Target, a HalOD1 output domain-containing protein: MEHPKTLATSAEFVESVSPLEFDTESESFRATYHSGHDSTSLAVIAVVATALDREPQNLTPLQSVIEVDALDILMGSSTGPSNCDRISFAYHGFELTVTNEGVIKATSSRE

Starting nanobody (VHH), numbered sequentially along the chain: DVQLVESGGGLVQPGGSLRLSCAASESSFGNYIMAWYRQGPGEQRELVAVILGTRRTFYADSVKGRFTISRDNAKNMVYLLMSNLRPEDTAVYYCNRLFGSPWGQGTQVTVSS

Modelled complex:
């Protein structure tokens, strides 16, 4: 039976996501999460929602820009570092970079 | 297509305070991450402060503890309260959305004894 909780349960749906940091010199947001326990796709949504000060349900669906099941499998600790060290993609005007060590970085999607 | 008008600059003595204002013409203002930048004589423009919606703020190390960014989304305004001003804070101050262009004219802040 599917879990009734939606991604809209913001504060509790990804507890391992660190406080969002912003580096003014590189103009980038950064956070960490526990990739072995928490979903990478939900962590990405939490970071972007926090950066934009928007509820997760008000974001463009992440699955419209990347295959979320593949993201979660590739970045999860069960797939190991040898499968994929990092993935980068555009989302909500950010260039997101996610590493297999649980780092999420968001910069301008503009070069 | 966002028009930004900075104001509130002026001449102030070291240790003094100023409050800068930024008026935006865009009705979707609350959807933007807003920032203050500054450019001193002969220097590159640098990011000073960032504000997300109404939730979080971030500051350059050089101004942390002295400057406060805030916003009023109903009025489409962003503010920068500058306290304990130093001569090195002398610059033209600009507001913009984070990663945004074009730039307004800015507002001059001069801190001199």
């Amino acid at each position: 039976m599917e879990h009734p909780k939606t991604l809209a349960t913001s504060a509790e749906f990804v507890e391992s996501v660190s406080p969002l940091e912003f580096d003014t010199e590189s103009e980038s947001f950064r956070a960490t999460y526990h990739s072995g326990h928490d979903s990478t796709s939900l962590a990405v949504i939490a970071v972007v929602a926090t950066a934009l000060d928007r509820e997760p349900q008000n974001l463009t669906p992440l699955q419209s820009v990347i295959e979320v099941d593949a993201l979660d499998i590739l970045m999860g600790s069960s797939t190991g570092p040898s499968n994929c060290d990092r993935i980068s993609f555009a989302y909500h005007g950010f260039e997101l970079t996610v590493t297999n060590e649980g780092v999420i970085k968001a910069t301008s999607s503009r070069e | 297509d966002v028009q930004l008008v900075e104001s509130g600059g002026g001449l102030v003595q070291p240790g003094g305070s100023l409050r800068l204002s930024c008026a935006a013409s865009e009705s979707s203002f609350g959807n933007y991450i807003m920032a203050w930048y500054r450019q001193g004589p002969g220097e590159q423009r640098e990011l000073v402060a960032v504000i997300l919606g109404t939730r979080r703020t971030f500051y350059a190390d050089s101004v942390k503890g002295r400057f406060t960014i805030s916003r009023d989304n109903a009025k489409n305004m962003v503010y920068l309260l500058m306290s304990n001003l130093r001569p090195e804070d002398t610059a033209v101050y600009y507001c913009n959305r984070l990663f945004g262009s074009p730039w307004g004219q800015g507002t001059q802040v001069t801190v001199s004894s």

All structures and binding outcomes here are computational predictions, and none has been measured.

## Mutant 1: T54S

The T54S mutant is predicted to bind the target better than the starting design. In the binder's CDR2, T54 makes a hydrogen bond through its backbone to target loop residue D53. Serine keeps that bond and also packs against D53, perhaps because losing threonine's methyl group allows a closer approach. T54S is carried forward, making this the incumbent.

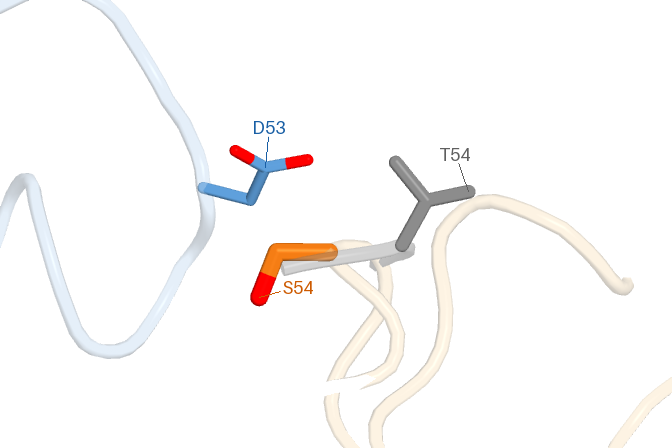
T54S beside target D53, with the old side chain gray, the new one orange and the target's residues blue. Dashes in these pictures mark polar contacts in a single prediction; some don't hold up in repeat predictions, and the text doesn't count them.

## Mutant 2: I33V/G53E

I'd call I33V/G53E a heavy loser for predicted binding. In the incumbent, I33 of CDR1 rests on target F29, while G53 of CDR2 only grazes target D53. The mutant cannot be placed reliably on the target. Valine may cover F29 less well, and glutamate may repel D53, but the two effects cannot be separated.

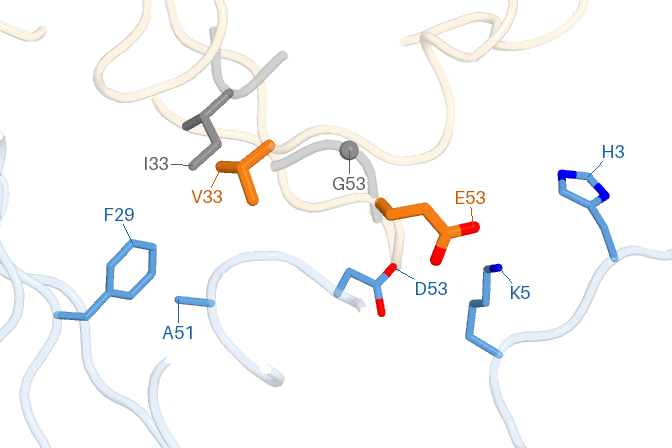
I33V/G53E, with target residues including F29, A51 and D53.

## Mutant 3: F58M/Y59E

Built from the incumbent, F58M/Y59E is computed to be much the weaker binder. Before these CDR2 swaps, F58 lies against target strand residues E21 and F22, and Y59 just brushes target T24. Afterwards, no dependable binding arrangement emerges. Losing the flat ring at 58 is a plausible cause, though the new charge at 59 may also matter.

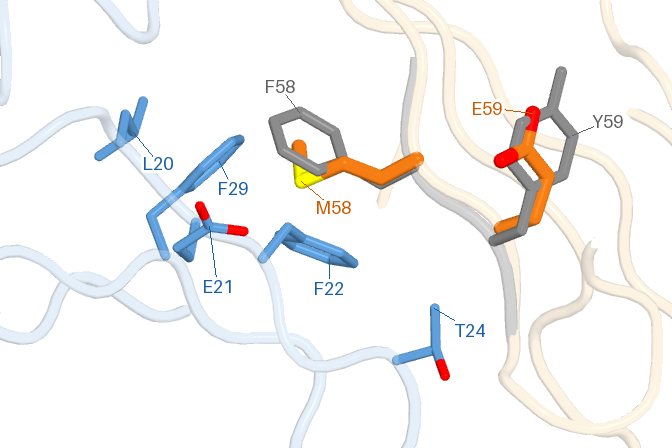
F58M/Y59E laid onto the incumbent's pose, near target E21, F22 and T24.

## Mutant 4: L52K

What L52K does, basically, is sharply reduce predicted binding. The binder's L52, in CDR2, packs against target F29, and with lysine there the modelled complex becomes uncertain. The likely problem is a charged group in a hydrophobic contact, where it would shed water with little compensation.

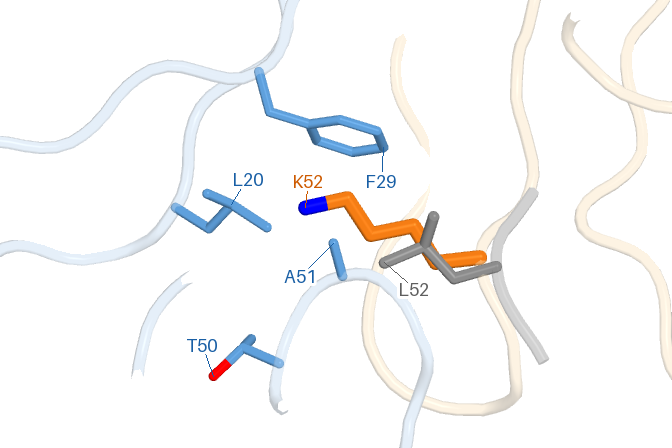
Binder L52K laid onto the incumbent's pose, with target L20, F29, T50 and A51.

## Mutant 5: S54Y/Y59R

The S54Y/Y59R mutant is expected to bind far worse. In the incumbent's CDR2, S54 packs and hydrogen-bonds with target D53, and Y59 has only a glancing contact with target T24. The mutant's placement is too uncertain to read new contacts from. Tyrosine may be too bulky at 54, but the arginine could share the blame.

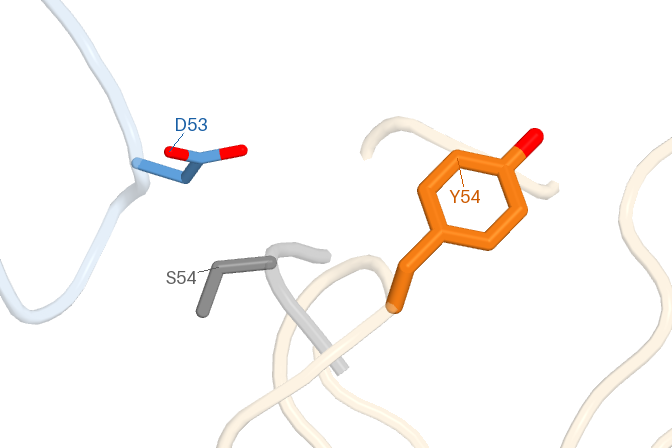
S54Y laid onto the incumbent's pose, beside target D53.

## Mutant 6: R56N/F99W

I'd call R56N/F99W neutral for predicted binding, so the incumbent stays. In CDR2, R56 hydrogen-bonds to the backbone of target L20, whereas the shorter asparagine finds no lasting contact. In CDR3, F99 packs against target E27, T107 and S108. Tryptophan keeps those contacts, reaches target F29 and F94, and hydrogen-bonds to the E27 backbone. Binder framework residue Y37 also gains a hydrogen bond to E27. A loss at one site may be cancelling a gain at the other.

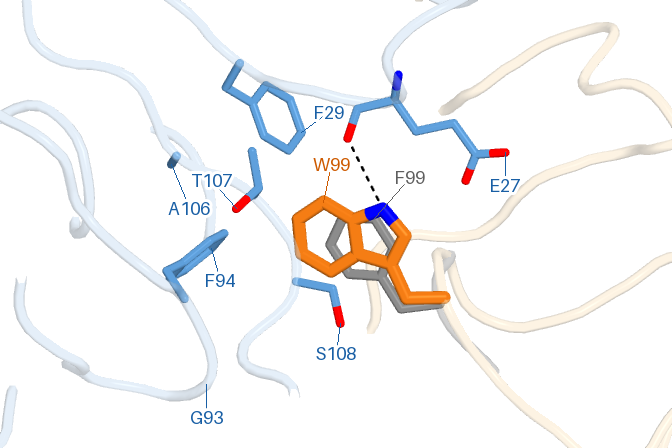
F99W among target residues including E27, F29, F94, T107 and S108.

## Mutant 7: F99W

Made alone on the incumbent, F99W gives a far stronger predicted binder. W99 again adds target F29 and F94 to the contacts with E27, T107 and S108, and bonds to the E27 backbone. The bond from binder Y37 to E27 also reappears. The indole seems to suit this site because it offers both a broader aromatic face and an NH donor, which phenylalanine lacks. F99W joins the incumbent, and comparison with the previous mutant implies that R56N is costly.

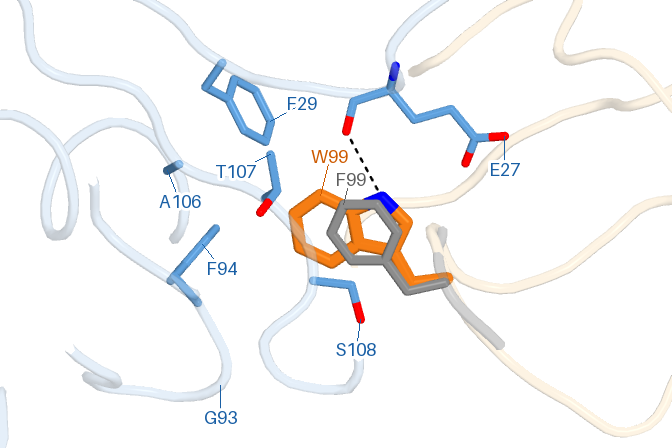
F99W, with target E27, F29, G93, F94, A106, T107 and S108.

## Mutant 8: Y59Q/L98Y

What Y59Q/L98Y does is greatly reduce modelled binding. Binder position 59 skims target T24 with either side chain. In CDR3, L98 sits on target F22 and F29. Tyrosine keeps these contacts and adds target E27 and S108, hydrogen-bonding to the backbone of each. However, the binder shifts: its Y37 loses the bond to E27, and its W99 loses both packing and bonding there. The larger ring probably makes its contacts at its neighbours' expense, although Y59Q cannot be excluded.

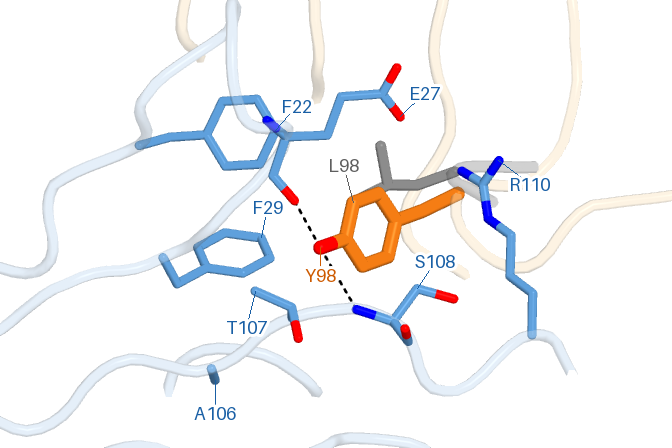
L98Y, with target residues including F22, E27, F29 and S108.

## Mutant 9: V50T/L52W

The V50T/L52W mutant is predicted to bind much worse. In the incumbent's CDR2, V50 meets target F22 and L52 meets target F29, while the mutant has no trustworthy position on the target. Threonine puts a hydroxyl into a nonpolar contact and tryptophan needs far more room than leucine, so either could spoil the fit.

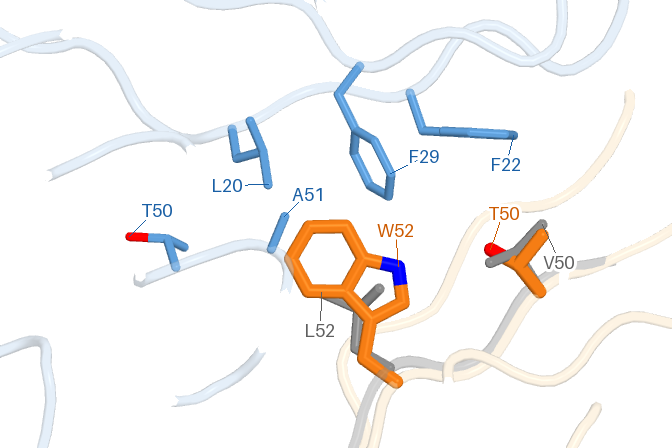
Binder V50T/L52W laid onto the incumbent's pose, near target F22, F29 and A51.

## Mutant 10: R56Y

I'd call R56Y a loser for computed binding. This CDR2 swap trades the hydrogen bond to the target's L20 backbone for packing against target helix residue T50, and binder L52 picks up target A51. The added packing apparently does not repay the loss of arginine's long, flexible hydrogen-bond donor.

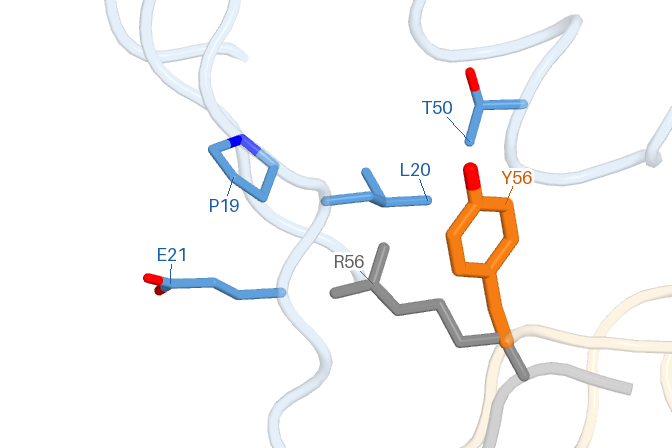
R56Y, with target P19, L20, E21 and T50.

## Mutant 11: R56F

R56F, built from the same incumbent, is by far the weaker binder in prediction. The bond to target L20 disappears again, and phenylalanine makes no consistent contact in its place, although binder L52 again reaches target A51. Asparagine, tyrosine and phenylalanine all lose the L20 bond, which suggests that it is what makes R56 valuable.

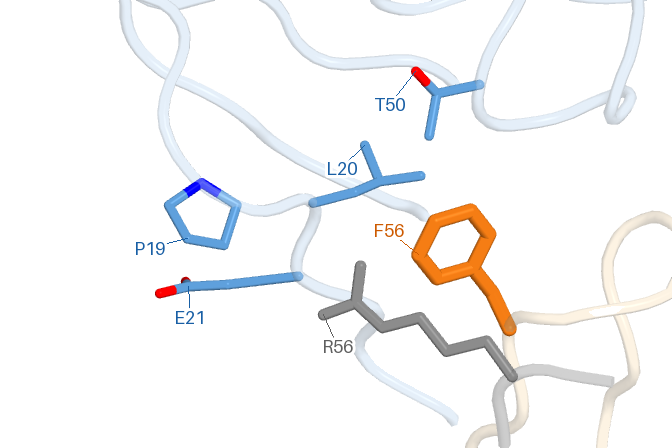
R56F, with target P19, L20, E21 and T50.

## Mutant 12: F58Y

What F58Y does, basically, is leave predicted binding as it was. The CDR2 ring still lies against target E21 and F22, and its new hydroxyl bonds to the backbone of target L20. That bond may only just repay the cost of taking the hydroxyl out of water. The incumbent keeps F58.

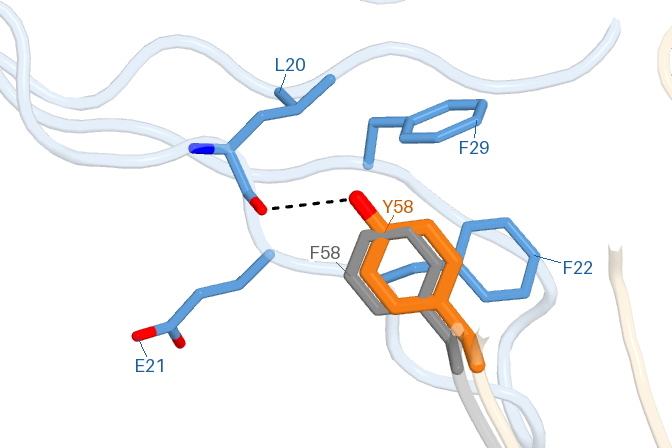
F58Y, with target L20, E21, F22 and F29.

## Mutant 13: S54N

The S54N mutant is modelled to bind the target worse. Asparagine still packs against target D53, but the hydrogen bond from the binder's backbone is gone. The larger amide may nudge this part of CDR2 out of the arrangement that serine allows.

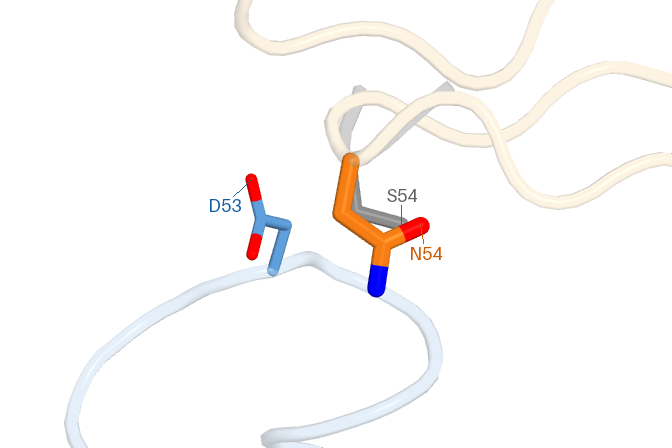
S54N beside target D53.

## Mutant 14: F58I

I'd call F58I a loser for predicted binding, by a wide margin. The ring that covers target E21 and F22 is removed, and no convincing complex results. Isoleucine is still hydrophobic, so shape appears to matter here. A need for a flat aromatic face fits the tolerated tyrosine as well as the poor showing of the methionine-containing mutant.

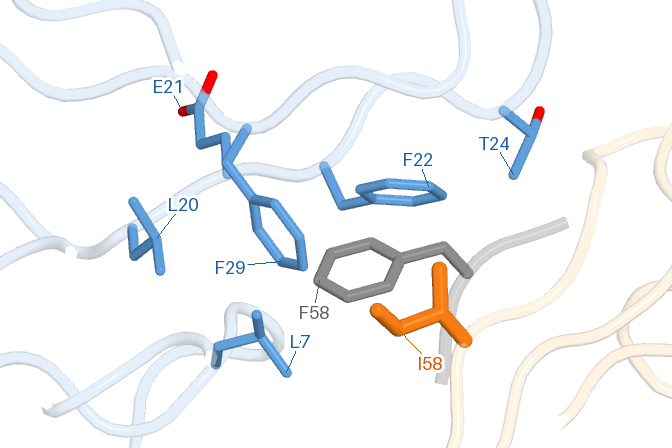
F58I, with target residues including L20, E21, F22 and F29.

## Mutant 15: I33W/W99Q

Set against the incumbent it comes from, I33W/W99Q is expected to be a far weaker binder. Beforehand, binder I33 touches target F29, and binder W99 spans target E27, F29, F94, T107 and S108. The mutant cannot be positioned with any certainty. Glutamine can donate a hydrogen bond but lacks the indole's broad surface, while tryptophan at 33 may crowd F29. Neither swap is tested alone.

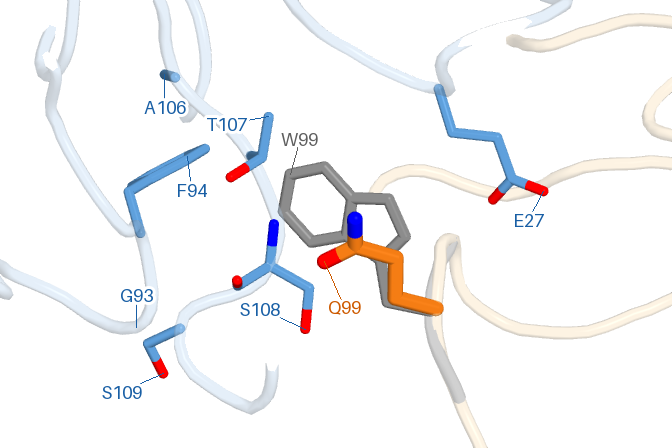
W99Q laid onto the incumbent's pose, near target E27, F94, T107 and S108.

## Mutant 16: S54F/L98I

The effect of S54F/L98I is a steep drop in computed binding. Binder F54 preserves serine's packing and backbone bond with target D53. In CDR3, however, I98 hardly reaches target F22 and F29, where leucine sits snugly, and W99 loses F29. New packing of binder Y37 on target E27 and binder L52 on target A51 does not compensate. The contacts point to isoleucine's branching close to the backbone as the likelier problem, though S54F may contribute.

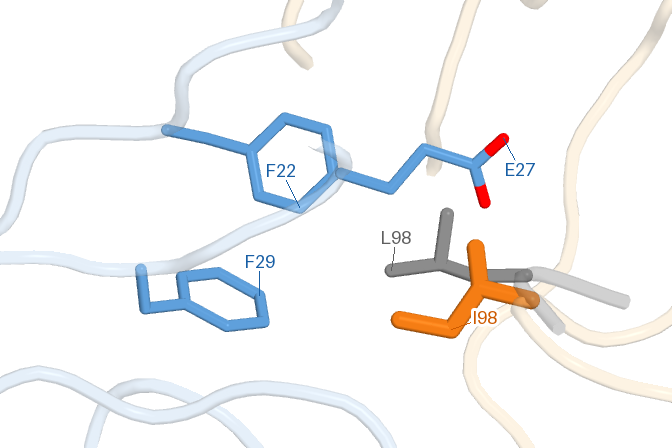
L98I, with target F22, E27 and F29.

## Mutant 17: G53P/R55G

The G53P/R55G mutant is predicted to bind the target better. In CDR2, G53 makes only slight contact with target D53, whereas proline packs against the target's own L52, in a helix. Binder position 55 has no persistent contact as either arginine or glycine. Proline may add nonpolar surface and stiffen the loop while glycine eases its turn, but the credit belongs to the pair. Both swaps are carried forward.

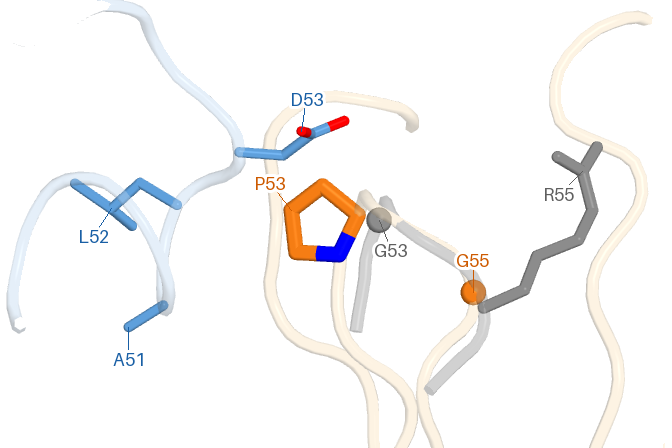
G53P/R55G, with target A51, L52 and D53.

## The resulting design

The best design overall carries G53P/T54S/R55G/F99W: DVQLVESGGGLVQPGGSLRLSCAASESSFGNYIMAWYRQGPGEQRELVAVILPSGRTFYADSVKGRFTISRDNAKNMVYLLMSNLRPEDTAVYYCNRLWGSPWGQGTQVTVSS

It is predicted to bind far better than the starting nanobody, and its interface is modelled with confidence.

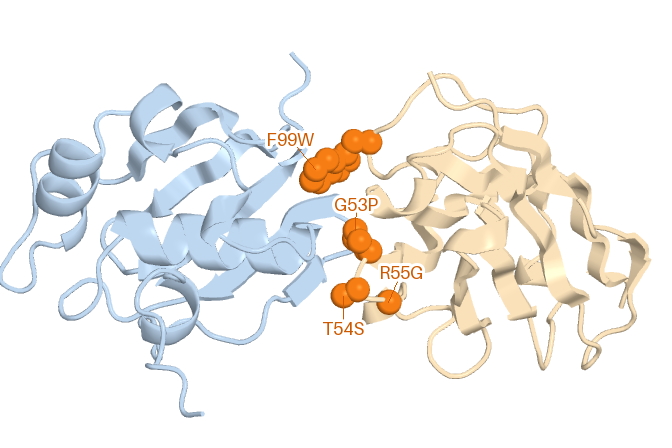
The whole final complex, with the target pale blue, the binder pale orange and the side chains that differ from the start as orange spheres.

## What this target wants

The predictions favor a closely fitted hydrophobic surface over target strand residues F22 and F29, supplied by binder I33, V50, L52, F58 and L98 together with framework L47. Position 58 appears to need an aromatic ring, either phenylalanine or tyrosine. Medium-sized aliphatic residues are the best-supported choice at 33, 50, 52 and 98, although most of that evidence comes from paired swaps, and L47 is never varied.

The clearest predicted gain is tryptophan at binder 99, which reaches target F29 and F94 and bonds to the E27 backbone, with binder Y37 also bonding to E27. Arginine is favored at 56, where it reaches the backbone of target L20. Beside target L52 and D53, the predictions favor a compact P53, S54 and G55 in CDR2. In the final model, S54 packs against D53 without its earlier backbone bond, so that bond seems dispensable. Binder S101 hydrogen-bonds to target R110, and binder R97 sits close to that like charge, but neither position is tested.

The predictions argue against lysine at binder 52, a nonaromatic residue at 58, and giving up R56 for a ring or a shorter side chain. They also suggest caution with added bulk or altered branching in the hydrophobic centre, where new contacts can come at the cost of those made by W99.